# Designing a minibinder against a VOC domain protein

The target is a VOC domain-containing protein from Bacillales, possibly one domain of a longer chain: MISKIGQIMVYVNDQDQAVKFWTEMVGFQVIAEENNGEMRWIEIAPTKEAETSIILHDKELVAKMSPGLHLGTPSLMFFTENFEALHSHLTSHNITVGEVVTMPSGRVFNFADYEENYFAVMEK

The starting design is a helical minibinder of 68 residues: QKKKKISKEEMMEEFFEQALQYLQQVVEKRGGDPDDEDDILEVLKDKMVQNMLEFMLHIFIQMYLSSQ

Predicted structure:
């Protein structure tokens, strides 16, 4: 019986820039990192106690190792208790941020990372 | 405690209304005419806009299913 969704793979062209984006713009933490000089594995999450983490993989390397693997960004909806602060932070740093939409279930905006991968955030 | 029940037709109407409001907001922000159909169609080509519409649809589907 599965107990949780553990890891979600996100494939990026530049792992260093991706780590900077997720930590400095979004506020994630690096939970773990392994690097043997040829392959680098980076685990990020909002906190160390998060049940689900994102694994940042090098897109080119994975494409070579697994031809035909779908490397597209999954549709991720993040939740935040700091909606206004996050939106303001991203906007002030010239991150590509969409307009805020007020839904019956809460407010939502989307944003792009440095590689034009898109993510949504809902107020909770 | 009980969530409001909605029909499939009501859910789709709410989605299209919300989507139109969002699109008009984007058009206006870019200096266009929010009532101009061509300006609305132009912003629909934007990947950011398409991505937001996708998430809005997911939210409305969830609301519909949870009301059943």

The site lies mostly on the target's strands, which include S75 to M77, V101 to M103, V108 to A112 and Y118 to A120, plus M122. Loops add T96 to E99, P104 and S105. The binder meets this surface with helix 1 and helix 3.

Every structure and binding effect here is computed, and none has been measured. Each trial mutates the best design so far and is compared with it. Mutations are always in the binder.

Trial 1. M52Q and M56F change helix 3. M52 rests on the target's V101, V108, F109 and N110, and M56 on its V101 and M103. Would this pair be worth keeping for predicted binding? Prediction: no, binding declines, and the starting design stays. The variant has no reliable docked structure to inspect. A polar amide on a greasy patch could be responsible, as could a rigid ring replacing a flexible chain.

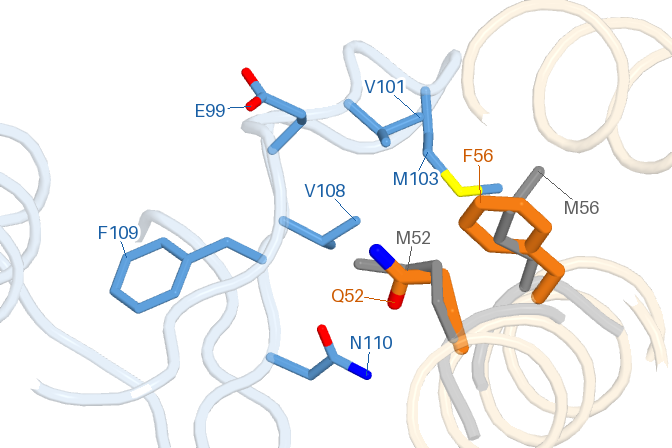
M52Q and M56F near the target's V101, M103, V108 and N110, with old side chains in gray, new ones in orange and target residues in blue. The close-ups each come from a single predicted structure, whose polar contacts are dashed; the discussion ignores those that don't recur across predictions.

Trial 2. Next come E54N, F55E and F60L. E54 hydrogen-bonds to the target's S75, F55 lies against its S75, L76, M77 and A120, and F60 touches its M103. Would the modelled grip loosen? Prediction: no, it stays about the same, and the mutations are dropped. N54 makes no lasting contact, but E55 now bonds to S75 and touches A120, while L60 still reaches M103. The replacement hydrogen bond may help offset the lost aromatic packing.

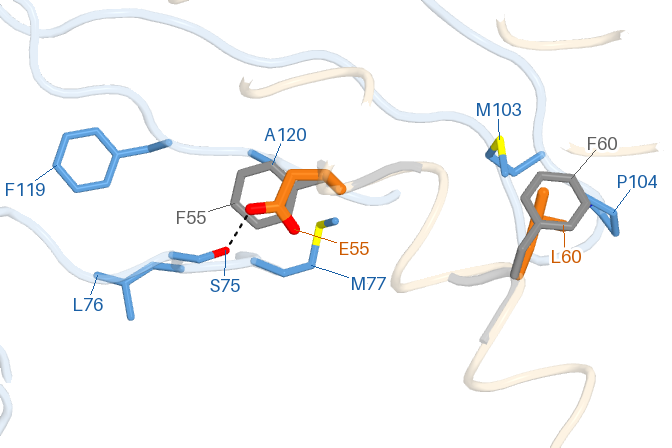
F55E and F60L, shown with the target's S75, M77, M103 and A120.

Trial 3. N51D, M52K and I59R each introduce a charge. N51 hydrogen-bonds to the target's N110 and touches Y118, M52 covers the patch around V108, and I59 contacts M77, M103 and M122. Is binding expected to get better or worse? Prediction: much worse, so none is kept. No convincing complex emerges. Burying charges against a largely nonpolar surface is costly and probably explains this, though the blame cannot be assigned to one mutation.

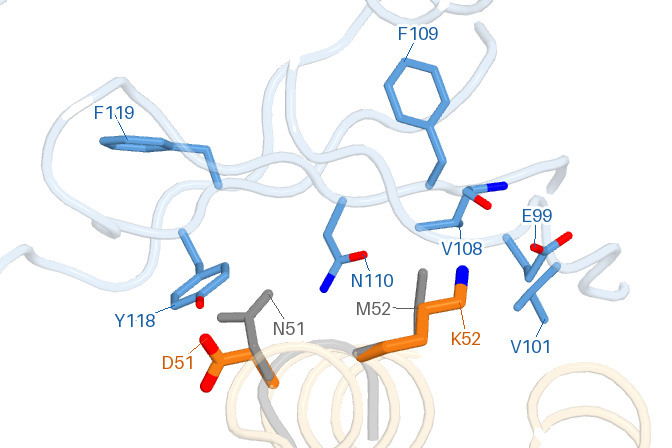
M52K and N51D laid onto the earlier design's pose, near the target's V101, V108, N110 and Y118.

Trial 4. Y22M changes helix 1, while N51H and M63E change helix 3. Y22 leans on the target's V101, N51 engages N110 and Y118, and M63 touches P104. Tighter or looser in the model? Prediction: tighter, and this becomes the best design so far. M22 keeps the V101 contact. H51 still bonds to N110, adds a hydrogen bond to the backbone of Y118, and lies against Y118, F119 and A120. E63 hydrogen-bonds to S105, while the binder's E54 loses its bond to S75. Histidine seems to suit its spot by combining polar atoms with a flat ring, but the three mutations share the credit.

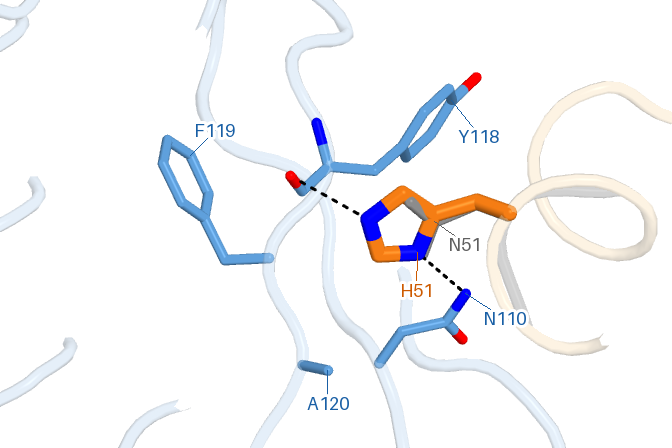
N51H beside the target's N110, Y118, F119 and A120.

Trial 5. This trial combines E14L, Q25K and M48L. E14 has no regular partner, and Q25 only grazes the target's V100. M48 nestles among T96, V97, G98, N110, F111 and Y118, with its backbone hydrogen-bonded to N110. Should the variant be expected to bind worse than the best design so far? Prediction: no, about the same, and it is set aside. L14 stays off the target, and K25 reaches E99. L48 keeps the backbone bond but loses V97 and F111. A gain and a loss may cancel, or all three changes may matter little.

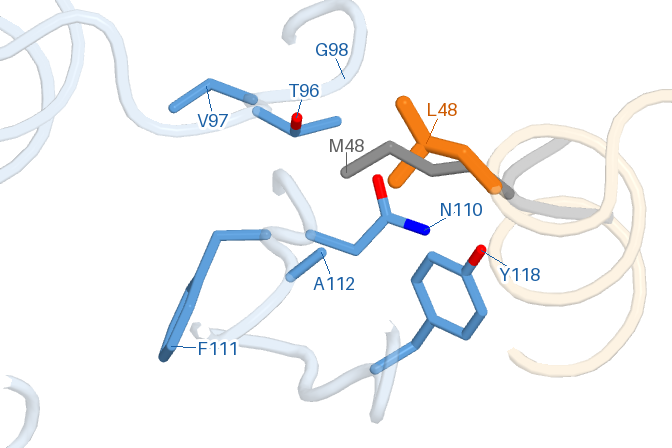
M48L among the target's T96, V97, G98, N110, F111 and Y118.

Trial 6. The mutations are K29Y, K47M and M56W. K29 forms a salt bridge with the target's E99, K47 lies against Y118, and M56 touches V101 and M103. Would adopting them help predicted binding? Prediction: no, binding declines sharply, and they are discarded. The model cannot place this binder with confidence. Tyrosine cannot form the salt bridge, and tryptophan may crowd position 56. Both aromatics tried there belong to poorer variants, though each came with other changes.

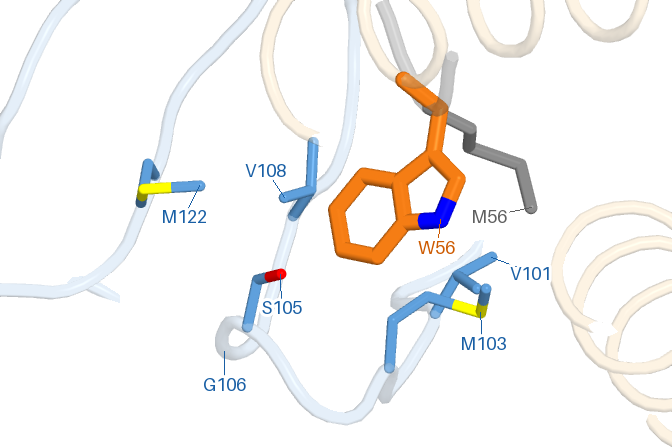
M56W near the target's V101, M103, V108 and M122.

Trial 7. M48N, H51E and E63Q all fall on helix 3. M48 fills the niche by the target's V97 and F111, H51 bonds to N110 and the Y118 backbone, and E63 bonds to S105. Would this variant lose grip in the model? Prediction: yes, by a wide margin, so it goes no further. With no dependable pose, the cause is uncertain. Asparagine is probably too short and polar to stand in for M48, and glutamate lacks the ring that H51 lays on the target.

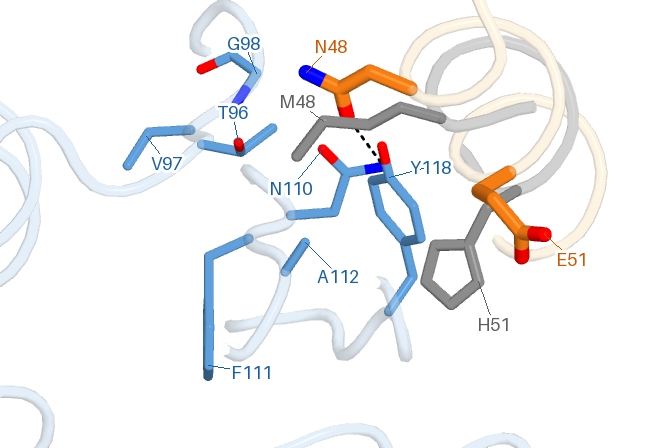
M48N and H51E with the target's T96, V97, N110, F111 and Y118.

Trial 8. Now the mutations are M52I, F60M and E63F. M52 contacts the target's V101, V108, F109 and N110, F60 touches M103, and E63 bonds to S105. Does predicted binding get worse or better? Prediction: most likely neither, and the best design so far stands. I52 keeps its partners except V101, M60 touches M103 and P104, and F63 trades the hydrogen bond for contact with P104. The binder's M48 slips off G98. Position 52 appears to accept another hydrophobic residue, and new packing may make up for the lost bond.

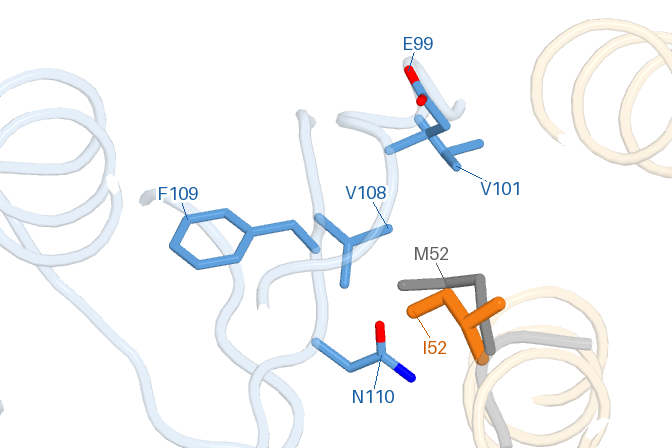
M52I beside the target's V101, V108, F109 and N110.

Trial 9. E37L lies in helix 2 and Q62M in helix 3, and neither original residue makes a persistent target contact. Is modelled binding tighter or looser afterward? Prediction: neither, really, and the pair is left behind. L37 and M62 do not engage the target either, so their added hydrophobicity presumably has nothing to work on.

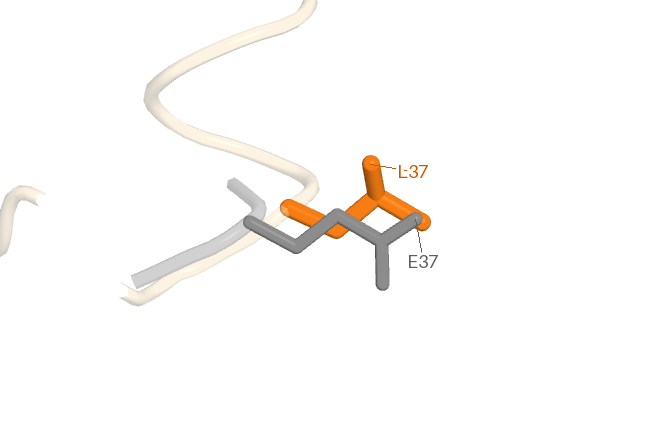
E37L, with no target residue close enough to be drawn.

Trial 10. H51N restores the starting residue, and E63Q removes a charge. H51 spans the target's N110, Y118, F119 and A120, while E63 bonds to S105. Should we expect weaker binding than with the best design so far? Prediction: yes, weaker, so H51 and E63 remain. N51 holds N110 and touches Y118, but loses the backbone bond, F119 and A120. Q63 only brushes S105. The binder's E54 regains its bond to S75, apparently too little to compensate. This supports the value of H51 and E63 together without separating them.

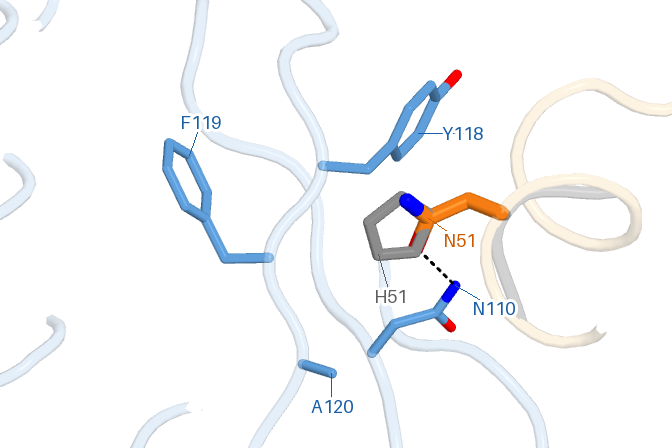
H51N beside the target's N110, Y118, F119 and A120.

Trial 11. M56D alone replaces a methionine that rests on the target's V101 and M103. Is it worth keeping for predicted binding? Prediction: not especially, as binding barely changes, and M56 stays. D56 touches only M103. Elsewhere, the binder's Q18 reaches P104, and its Q25 contacts V101 and bonds to the T102 backbone, while the K29 salt bridge and the F60 contact with M103 disappear. These shifts may balance out. Position 56 seems to tolerate a small residue, even a charged one.

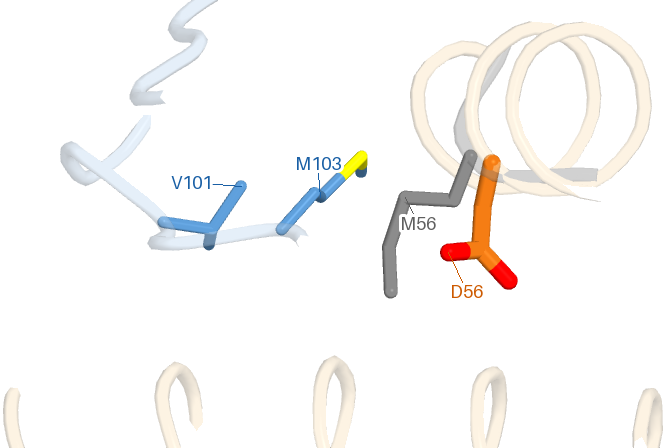
M56D next to the target's V101 and M103.

Trial 12. K29E, K47R and F55Q arrive together. K29 pairs with the target's E99, K47 touches Y118, and F55 covers S75, L76, M77 and A120. Would the computed grip loosen? Prediction: yes, it loosens, and the variant is dropped. E29 puts a negative charge close to E99. R47 keeps Y118, and Q55 bonds to S75 while touching M77 and A120. The binder's M22 loses V101. Charge repulsion is the leading suspect, since a polar residue at 55 was tolerated in trial 2.

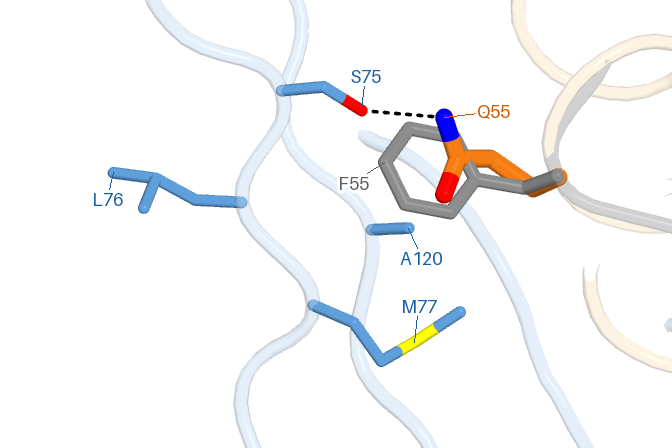
F55Q with the target's S75, L76, M77 and A120.

Trial 13. K29L by itself replaces the helix 1 lysine that lies against the target's E99 and forms a salt bridge with it. Better or worse predicted binding? Prediction: worse, most likely, so K29 is retained. L29 still touches E99 but has no charge to pair with it. This suggests that the charge matters beyond simple contact, in line with the poorer variants carrying Y29 and E29.

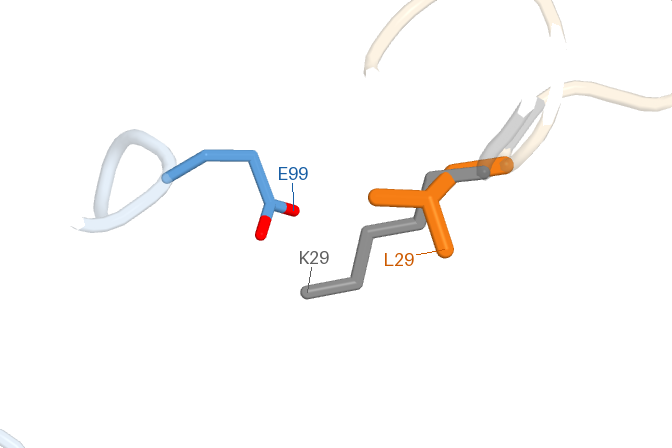
K29L beside the target's E99.

Trial 14. Q18I and F60T alter helix 1 and helix 3, respectively. Q18 hydrogen-bonds to the backbone of the target's T102, and F60 rests on M103. Tighter or looser in the model? Prediction: tighter, and both are carried forward. I18 now lies against M103, which T60 hardly reaches. The binder's M48 loses G98, and its M52 loses V101. Isoleucine may be a good nonpolar partner for M103 as position 60 withdraws, but the contacts do not clearly explain the gain, and neither mutation is tested alone.

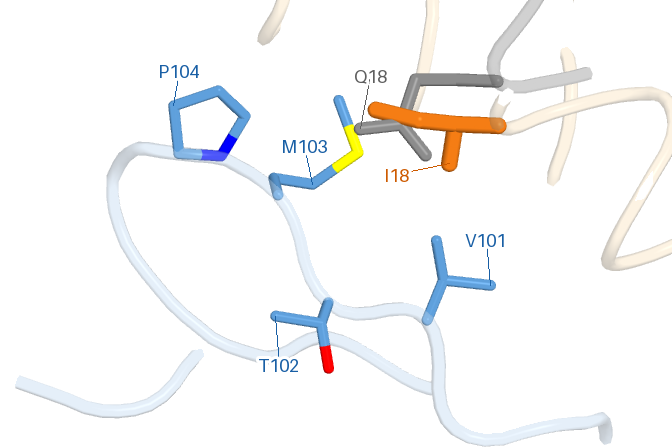
Q18I near the target's V101, T102, M103 and P104.

Trial 15. E63P changes a residue late in helix 3. By now E63 sits against the target's P104 and S105, bonding to both the side chain and backbone of S105. Should the variant be predicted to bind worse? Prediction: yes, far worse, and E63 stays. P63 has no stable contact, and the binder shifts. Its M22, Q25 and R30 gain contacts with M103, the T102 backbone and E99, respectively, but K29 loses its salt bridge and H51 loses A120 and the Y118 backbone bond. Since the variant with F63 held up without an S105 bond, proline's tendency to distort helices probably contributes.

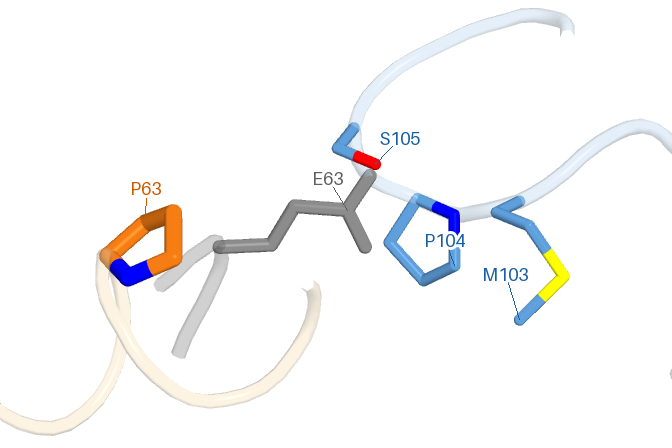
E63P near the target's M103, P104 and S105.

Trial 16. Q25K returns on its own, replacing a helix 1 glutamine that now touches the target's E99. Is it worth adopting for predicted binding? Prediction: yes, binding improves, and the mutation is kept. K25 also touches E99, without a salt bridge, so the contacts alone do not explain the gain. A second positive charge near that glutamate plausibly adds attraction. In trial 5, the accompanying mutations or the different background may have masked the benefit.

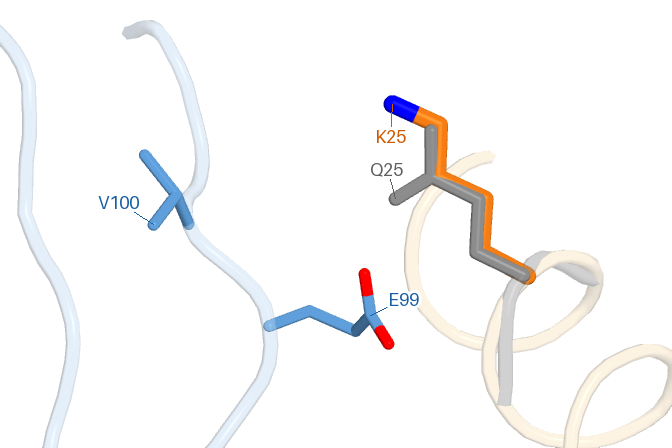
Q25K beside the target's E99 and V100.

The best design overall carries Q18I, Y22M, Q25K, N51H, F60T and M63E. It is predicted to bind far better than the start, with a confidently modelled interface: QKKKKISKEEMMEEFFEIALQMLQKVVEKRGGDPDDEDDILEVLKDKMVQHMLEFMLHITIQEYLSSQ

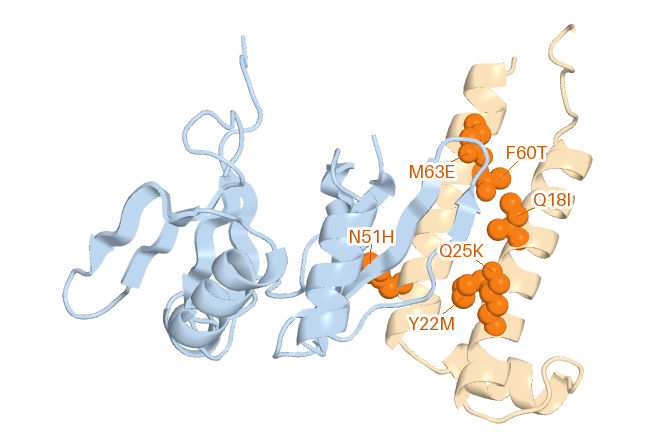
The whole final complex, with the target in pale blue, the binder in pale orange and side chains that differ from the start as orange spheres.

So what does this target want? The predictions favor a mostly hydrophobic face on helix 3. The binder's M48 sits by the target's V97 and F111, M52 by V101 and V108, and I59 by M77, M103 and M122. Leucine at 48 and isoleucine at 52 appear tolerable. F55 and M56 extend this face but seem more forgiving of polar replacements.

Around that core, the predictions favor histidine at 51, bonding to the target's N110 and Y118 backbone, and glutamate at 63, bonding to S105. On helix 1 they favor lysines at 25 and 29 facing the target's E99. The nonpolar I18 and M22, against M103 and V101, and the small T60 also belong to improved designs, though each arrived with other mutations.

The clearest things to avoid, by these predictions, are losing the positive charge at 29 and putting proline at 63. Polar or charged residues at 48, 52 and 59, acids at 51 and large aromatics at 56 also look unfavorable, although that evidence comes only from combined mutations.